# Substitutions in a minibinder against the RBM20 RRM domain

## The starting design

The starting design was a helical, 91-residue minibinder set against the β-sheet of the RNA recognition motif (RRM) of mouse RNA-binding protein 20 (RBM20). All structures and binding effects described here were predicted by computation, not measured.

Target sequence: RVVHICNLPEGSCTENDVINLGLPFGKVTNYILMKSTNQAFLEMAYTEAAQAMVQYYQEKPAIINGEKLLIRMSTR

Starting binder sequence: DHPVASAAKMIMDIVLDNPDIDKDEVVRIFDRAMRRGAIEVLRLKLKDLRRARRAIRRVKLYMRQFARRSSDKKVARKLRRIVNRFVRAVQ

In silico complex, binder last:
């Protein structure tokens, strides 16, 4: 139920920006912003919300400053 | 789980799932989360000691599980040190 987000814009991305990416799909229970590598991890309350989020952004990419955000399920 | 235990588990799972993650930054994020969590657990002890003790036990459990599963001894040692400080602060 964790979503991995890459290619965040340098220096201008806030924690609220990351949360707002997930809110349309359900409750956000936690997040981590990795500023050193412009990545974030967003925890959704339900796996279904995380999957819907990933599917949506793979079909309709979020573009910030001309760069497409890479949004995928956090898996290992 | 209490928010401190949930945060500890999430961060540890992220480390296990992402071997290429910036280890120094994630350790700093964990440290901040545990420091904030210690304040929250101390406040919880004043109104619900049983839940506070449970939160502490869950953090310790997640640390044991992480230590068993992690291949990165240096990261595990750093997280363990942070958890030990947390436990000392709240017990």
């Amino acid at each position: 139920r964790v979503v991995h987000i890459c290619n965040l814009p340098e220096g201008s991305c806030t924690e609220n920006d990351v949360i707002n990416l997930g809110l349309p799909f359900g409750k956000v229970t936690n997040y981590i912003l990795m500023k050193s590598t412009n990545q974030a991890f967003l925890e959704m309350a339900y796996t279904e919300a995380a999957q819907a989020m990933v599917q949506y952004y793979q079909e309709k990419p979020a573009i910030i400053n001309g760069e497409k955000l890479l949004i995928r399920m956090s898996t290992r | 789980d209490h928010p401190v235990a949930s945060a500890a588990k999430m961060i540890m799972d992220i480390v296990l799932d992402n071997p290429d993650i910036d280890k120094d930054e994630v350790v700093r994020i964990f440290d901040r989360a545990m420091r904030r969590g210690a304040i929250e657990v101390l406040r919880l002890k004043l109104k619900d000691l049983r839940r506070a003790r449970r939160a502490i036990r869950r953090v310790k459990l997640y640390m044991r599980q992480f230590a068993r599963r992690s291949s990165d001894k240096k990261v595990a040692r750093k997280l363990r040190r942070i958890v030990n400080r947390f436990v000392r602060a709240v017990q």

From binder helix 1, Met10 lay across target Asn30, Tyr31, Ile32, Phe41 and Glu43. Binder Ile11, Ile14 and Ile29 gathered around target Ile32, while binder Ile14, Asn18 and Ile21 met target Phe41. Binder Asp22 and Glu25 hydrogen-bonded to the target's Lys35–Ser36 loop.

Each candidate was made from, and compared with, the best design so far. Its substitutions were carried forward only if predicted binding improved.

## Binder helices 1 and 2 over the target's strands

With I11L+D17W+D22H, predicted binding weakened greatly. Binder Ile11 had rested on target Ile32, Asp17 had grazed target Ser74, Thr75 and Arg76, and Asp22 had hydrogen-bonded to target Ser36. The candidate could not be placed reliably on the target. Removing acidic groups or adding bulk may have contributed, but the effects were not separable.

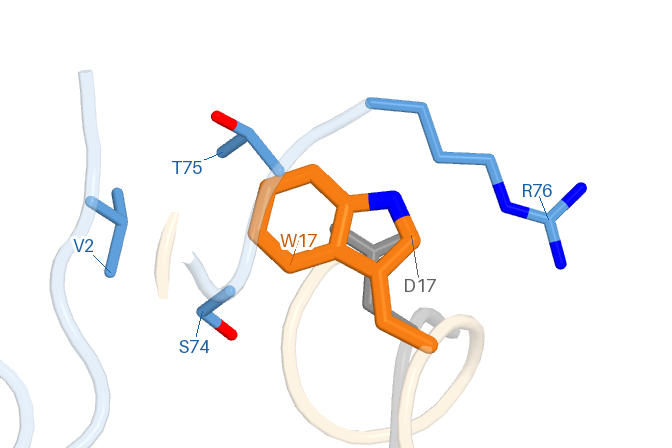
D17W near target Ser74, Thr75 and Arg76, with the old side chain in gray, the new one in orange and target residues in blue. These views use one predicted model apiece and draw its polar contacts as dashes; a bond that most other predictions lack is treated as absent in the text.

For M10R+D22H+V26W, the computed consequence was much worse binding. Arginine put a charge where binder Met10 had spread over target Tyr31, Ile32 and Phe41. Histidine replaced a hydrogen-bond partner of target Ser36, and tryptophan enlarged a helix 2 residue that had only brushed target Met34. No dependable binding mode emerged, and any of these changes could have been responsible.

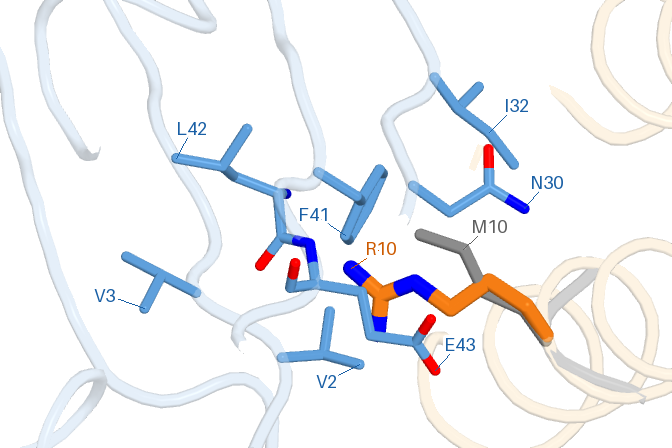
M10R, overlaid on the earlier pose, near target Asn30, Ile32, Phe41 and Glu43.

In the M10Y+N18R+E25W candidate, the modelled association was far weaker than in the best design so far. Binder Met10 and Asn18 had both touched target Phe41, and Glu25 had hydrogen-bonded to the backbone of target Lys35 and Ser36. Tryptophan cannot accept hydrogen bonds as a carboxylate does, although the other enlarged side chains could also explain why the binder's position became uncertain.

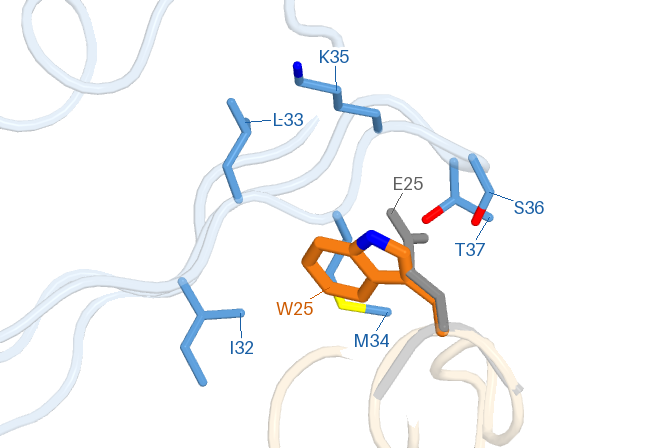
E25W, overlaid on the earlier pose, beside target Met34, Lys35 and Ser36.

I29R yielded a binder predicted to grip the target far less firmly. The helix 2 isoleucine had made a nonpolar contact with target Ile32, and no reliable complex was found with arginine in its place. A long, charged side chain probably fitted poorly against this hydrophobic patch, and nearby target Lys35 may have repelled it.

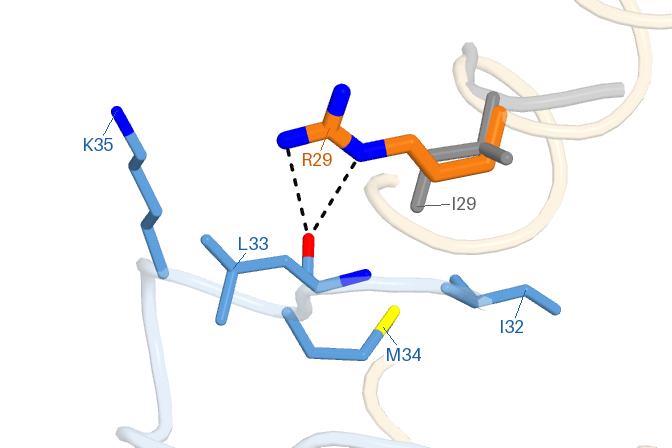
I29R near target Ile32, Leu33, Met34 and Lys35.

As for I14Y, predicted binding suffered. Binder Ile14 had nestled against target Ile32 and Phe41 in the middle of the interface. The tyrosine's contacts could not be established, but its larger ring and polar hydroxyl were plausibly hard to accommodate in a site filled by a compact aliphatic group.

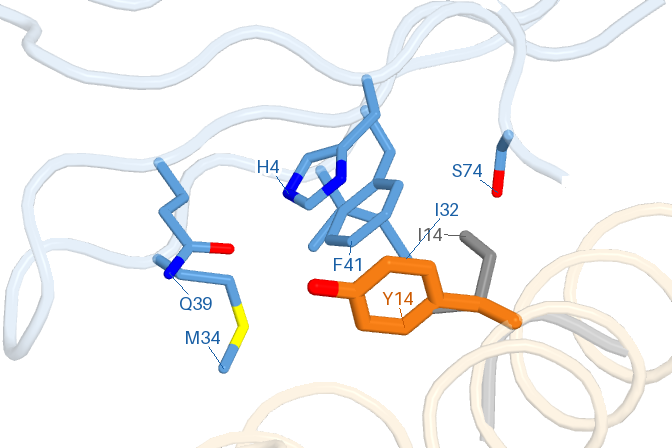
I14Y, overlaid on the earlier pose, near target Ile32, Met34 and Phe41.

The binder carrying I14Q+E25Y+I29W fell far short of the best design so far in computed binding. It placed a polar amide where isoleucine had met target Ile32 and Phe41, removed the carboxylate facing target Lys35 and Ser36, and added a bulky ring beside target Ile32. Its placement was unresolved, and no single substitution could be blamed.

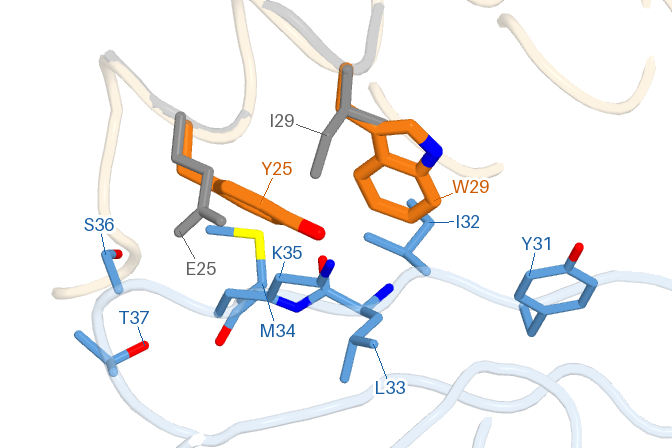
E25Y and I29W, overlaid on the earlier pose, along target Tyr31 to Thr37.

## The end of binder helix 1 and the adjoining loop

With L16E+P19L, modelled binding weakened. Neither binder position held a steady contact with the target before or after, so the contacts did not explain the result. Losing the conformationally restricted proline might have altered the loop that follows helix 1.

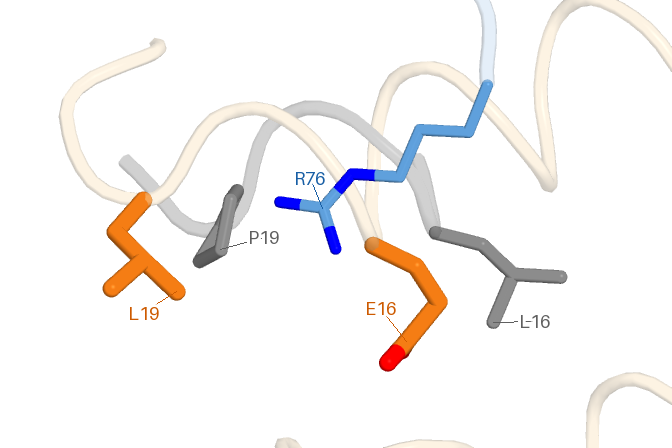
L16E and P19L with target Arg76.

For N18Y, the predicted consequence was better binding, and the substitution was carried forward. Asparagine in the binder loop had touched only target Phe41, whereas tyrosine kept that contact and also reached target His4 and Ser74. The broad aromatic ring probably complemented the histidine and phenylalanine rings on this part of the sheet.

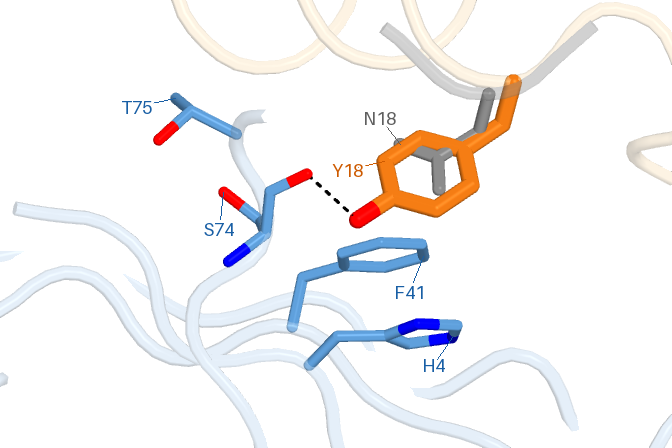
N18Y beside target His4, Phe41, Ser74 and Thr75.

## The helical face opposite target Asn30 and Ile32

In the A7Y+I29N+R50K candidate, the computed association was stronger than in the best design so far, and all three substitutions were kept. Binder Tyr7 lay against target Asn30, which alanine had scarcely reached. Asn29 retained the contact with target Ile32, and position 50 in helix 3 remained without a steady partner.

Contacts also shifted along helix 1. The backbone of binder Pro3 gained a hydrogen bond to target Asn30, and binder Ser6 bonded to target Asn30 and Glu43, while binder Met10 withdrew from target Ile32, Phe41 and Glu43. The new polar contacts may have supplied the gain, but no substitution was tested alone.

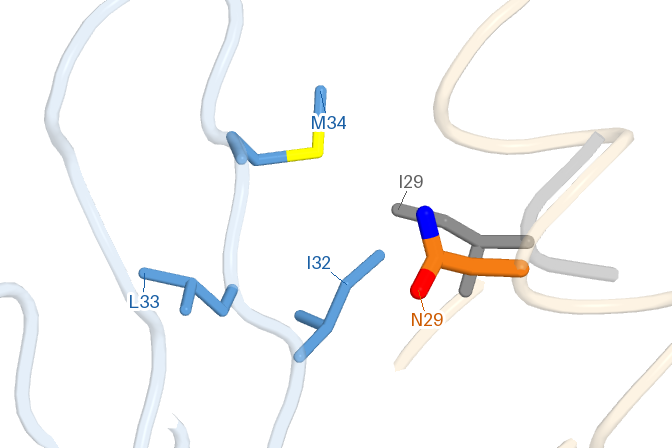
I29N near target Ile32, Leu33 and Met34.

## Binder helix 2 at the target's Lys35–Ser36 loop

E25N yielded a binder expected to hold the target much less firmly. Binder Glu25 had leaned on target Met34 while hydrogen-bonding to the Lys35 and Ser36 backbone and the Ser36 side chain. With asparagine, no well-defined complex remained. This isolated change suggested that a shorter, neutral amide could not reproduce the carboxylate's hold on the target loop.

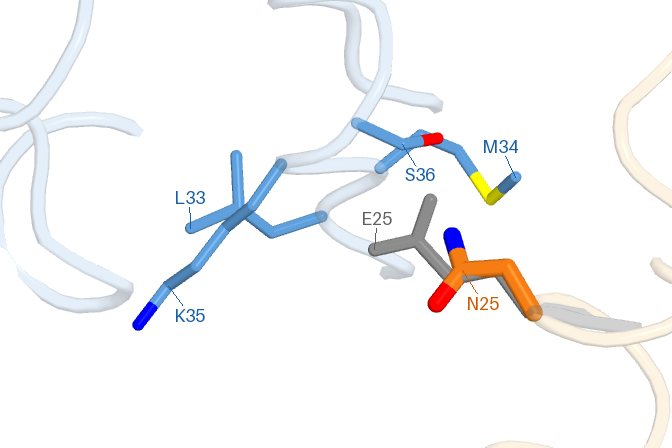
E25N, overlaid on the earlier pose, beside target Met34, Lys35 and Ser36.

As for Y7R+D17N+E25I, predicted binding suffered severely. Binder Asp17 had by then formed a hydrogen bond to target Thr75 and a salt bridge with Arg76, and neutral asparagine could not preserve that charge pairing. The candidate also gave up the ring against target Asn30 and the Glu25 carboxylate. Its orientation was uncertain, and each loss may have played a part.

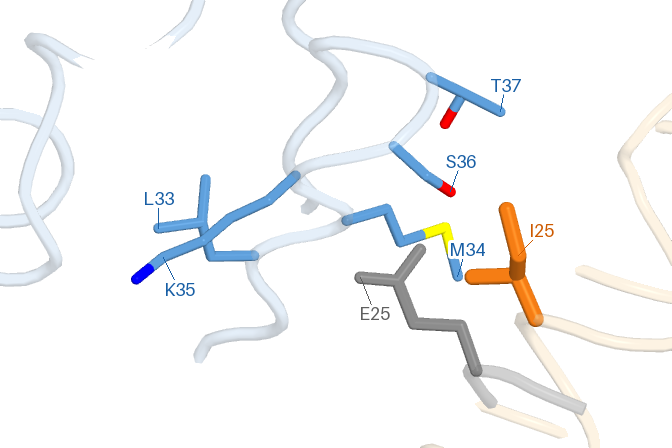
E25I near target Met34, Lys35 and Ser36.

The binder carrying L16D+E25Q+N29V greatly underperformed the best design so far in modelled binding. Binder Leu16 had only skimmed target Arg76, and valine resembled the isoleucine that originally faced target Ile32. Suspicion therefore fell on Gln25, which kept glutamate's length without its charge, although the combined changes and the lack of a trustworthy structure left this unproven.

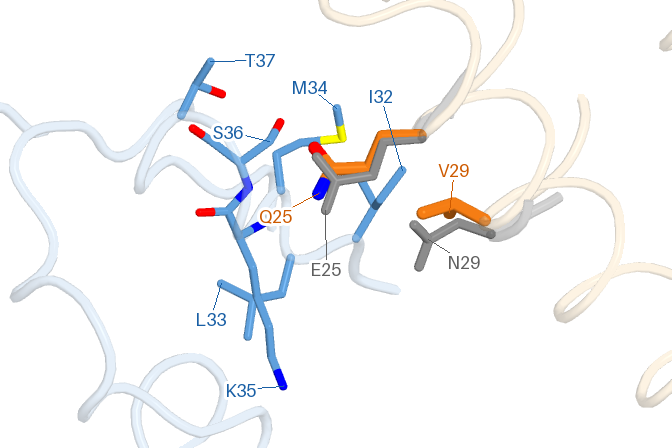
E25Q and N29V, overlaid on the earlier pose, along target Ile32 to Thr37.

With Y7F+E25M+N29F, computed binding weakened sharply. The binder lost a hydroxyl near target Asn30, gained a ring near target Ile32, and no longer settled into a clear position. Methionine is a poor hydrogen-bond partner for the target loop, which fitted the other results at position 25, though the phenylalanines may also have mattered.

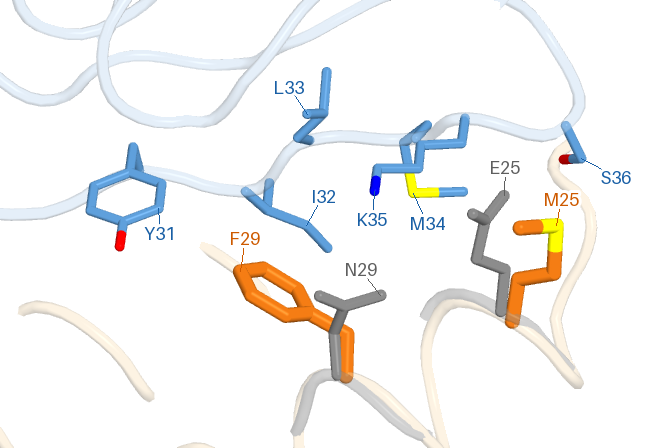
E25M and N29F, overlaid on the earlier pose, along target Tyr31 to Ser36.

## The surroundings and centre of the interface

For A8V+R32K, the predicted consequence was much better binding, and both substitutions were retained. Neither binder position 8 in helix 1 nor position 32 in helix 2 touched the target consistently, before or after. The contacts thus offered no explanation, although an indirect effect on helix packing was possible.

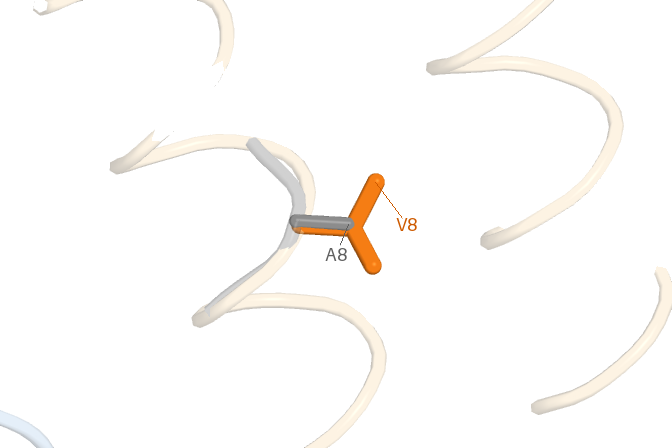
A8V, with no target residue close enough to be drawn.

In the I21L+E25G candidate, the modelled association was far weaker than in the best design so far. Leucine in the binder loop preserved isoleucine's contacts with target Met34 and Phe41, whereas Gly25 lost every steady contact that glutamate had made with target Met34, Lys35 and Ser36. That loss was the likelier cause, and glycine may also have loosened helix 2.

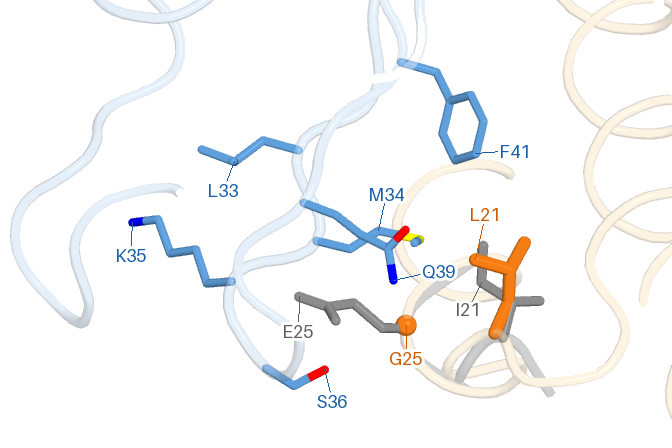
I21L and E25G near target Met34, Lys35, Ser36 and Phe41.

M10Y yielded a binder predicted to grip the target much less firmly. Binder Met10 had been resting on target Val2, Asn30 and Tyr31. Tyrosine left Val2 but reached target Ile32, Phe41 and Glu43, hydrogen-bonding to the Ile32 and Phe41 backbone, and binder Tyr18 gained a bond to target Ser74. However, hydrogen bonds from binder Pro3, Ser6 and Asp17 to target Asn30, Glu43 and Thr75, respectively, disappeared. The rigid ring apparently made its local contacts at the expense of the fit along helix 1.

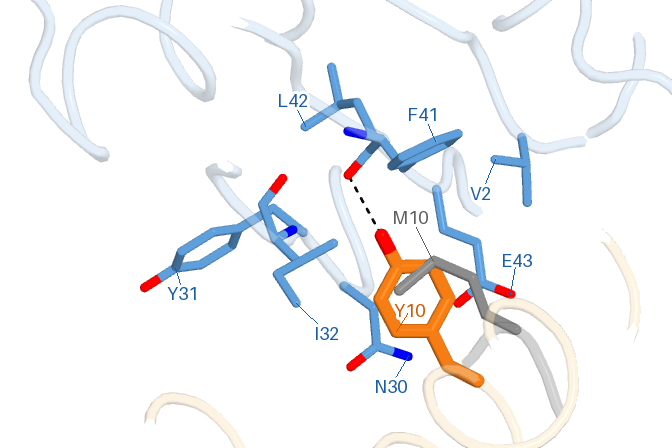
M10Y among target Asn30, Tyr31, Ile32, Phe41 and Glu43.

As for D22V, computed binding suffered heavily. Asp22 in the binder loop had hydrogen-bonded to target Ser36, which valine's side chain cannot do, and the candidate had no convincing placement. The lost bond was a plausible cause, as was distortion of the loop by a β-branched residue.

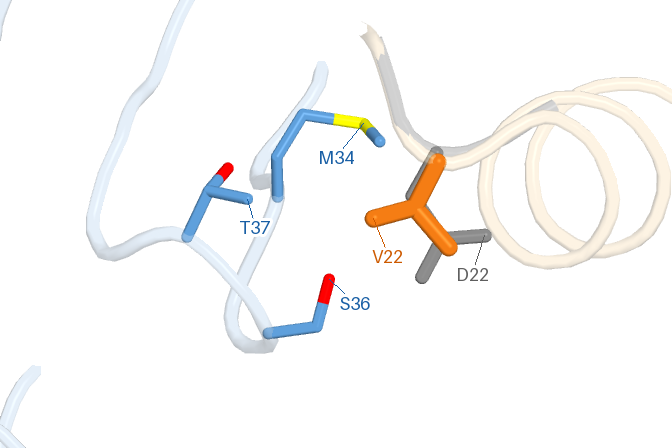
D22V near target Met34, Ser36 and Thr37.

The binder carrying D13H+E25K trailed the best design so far by a wide margin in predicted binding. Asp13 in binder helix 1 had formed a salt bridge with target Arg76, and Glu25 had engaged target Lys35 and Ser36. The new contacts could not be determined. Either the missing negative charge beside Arg76 or the reversed charge beside Lys35 could have been harmful.

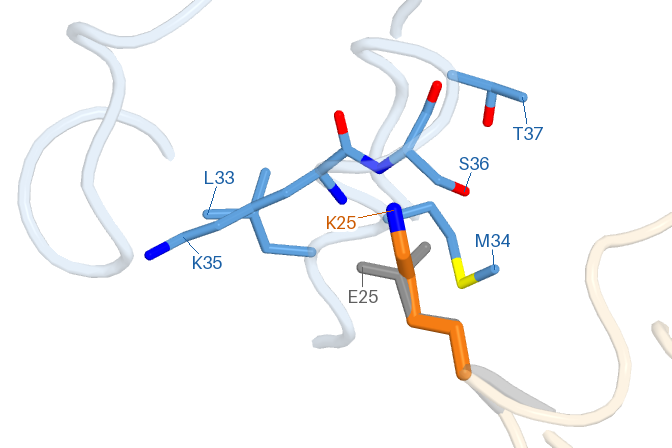
E25K, overlaid on the earlier pose, beside target Met34, Lys35 and Ser36.

## The whole interface

The best design overall carried A7Y+A8V+N18Y+I29N+R32K+R50K. It was predicted to bind far better than the starting design, and its interface was modelled with confidence.

Final binder sequence: DHPVASYVKMIMDIVLDYPDIDKDEVVRNFDKAMRRGAIEVLRLKLKDLKRARRAIRRVKLYMRQFARRSSDKKVARKLRRIVNRFVRAVQ

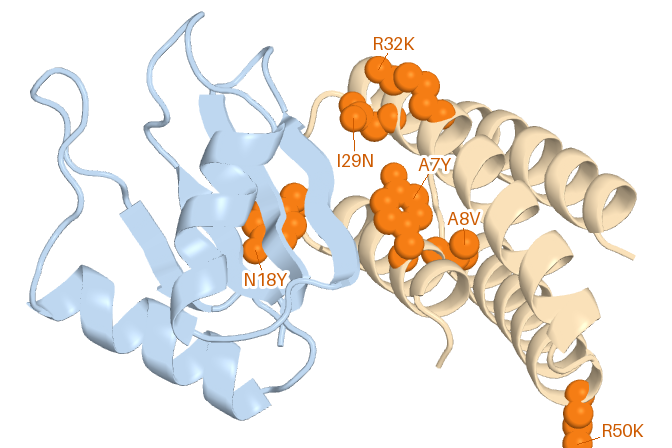
The final complex, with the target in pale blue, the binder in pale orange and side chains that differ from the start as orange spheres.

The predictions favored a nonpolar centre flanked by polar contacts. At the centre, binder Ile11, Ile14, Ile21 and Val26 covered target Ile32, Met34 and Phe41, and Tyr18 extended this surface to target His4. Near target Asn30, the favored design combined flexible Met10 with Tyr7 and hydrogen bonds from Ser6 and the Pro3 backbone. Val8 and Lys32 helped as a pair without steady target contact.

On the flanks, the predictions favored acidic side chains. The clearest cases were binder Asp22 and Glu25 at the target's Lys35–Ser36 loop, where single substitutions were very costly. Binder Asp13 and Asp17 paired with target Arg76, but were only varied alongside other changes. The predictions argued against removing the carboxylate at binder position 22 or 25, placing tyrosine at 10 or 14, or putting arginine at 29, where the smaller isoleucine and asparagine were both accommodated.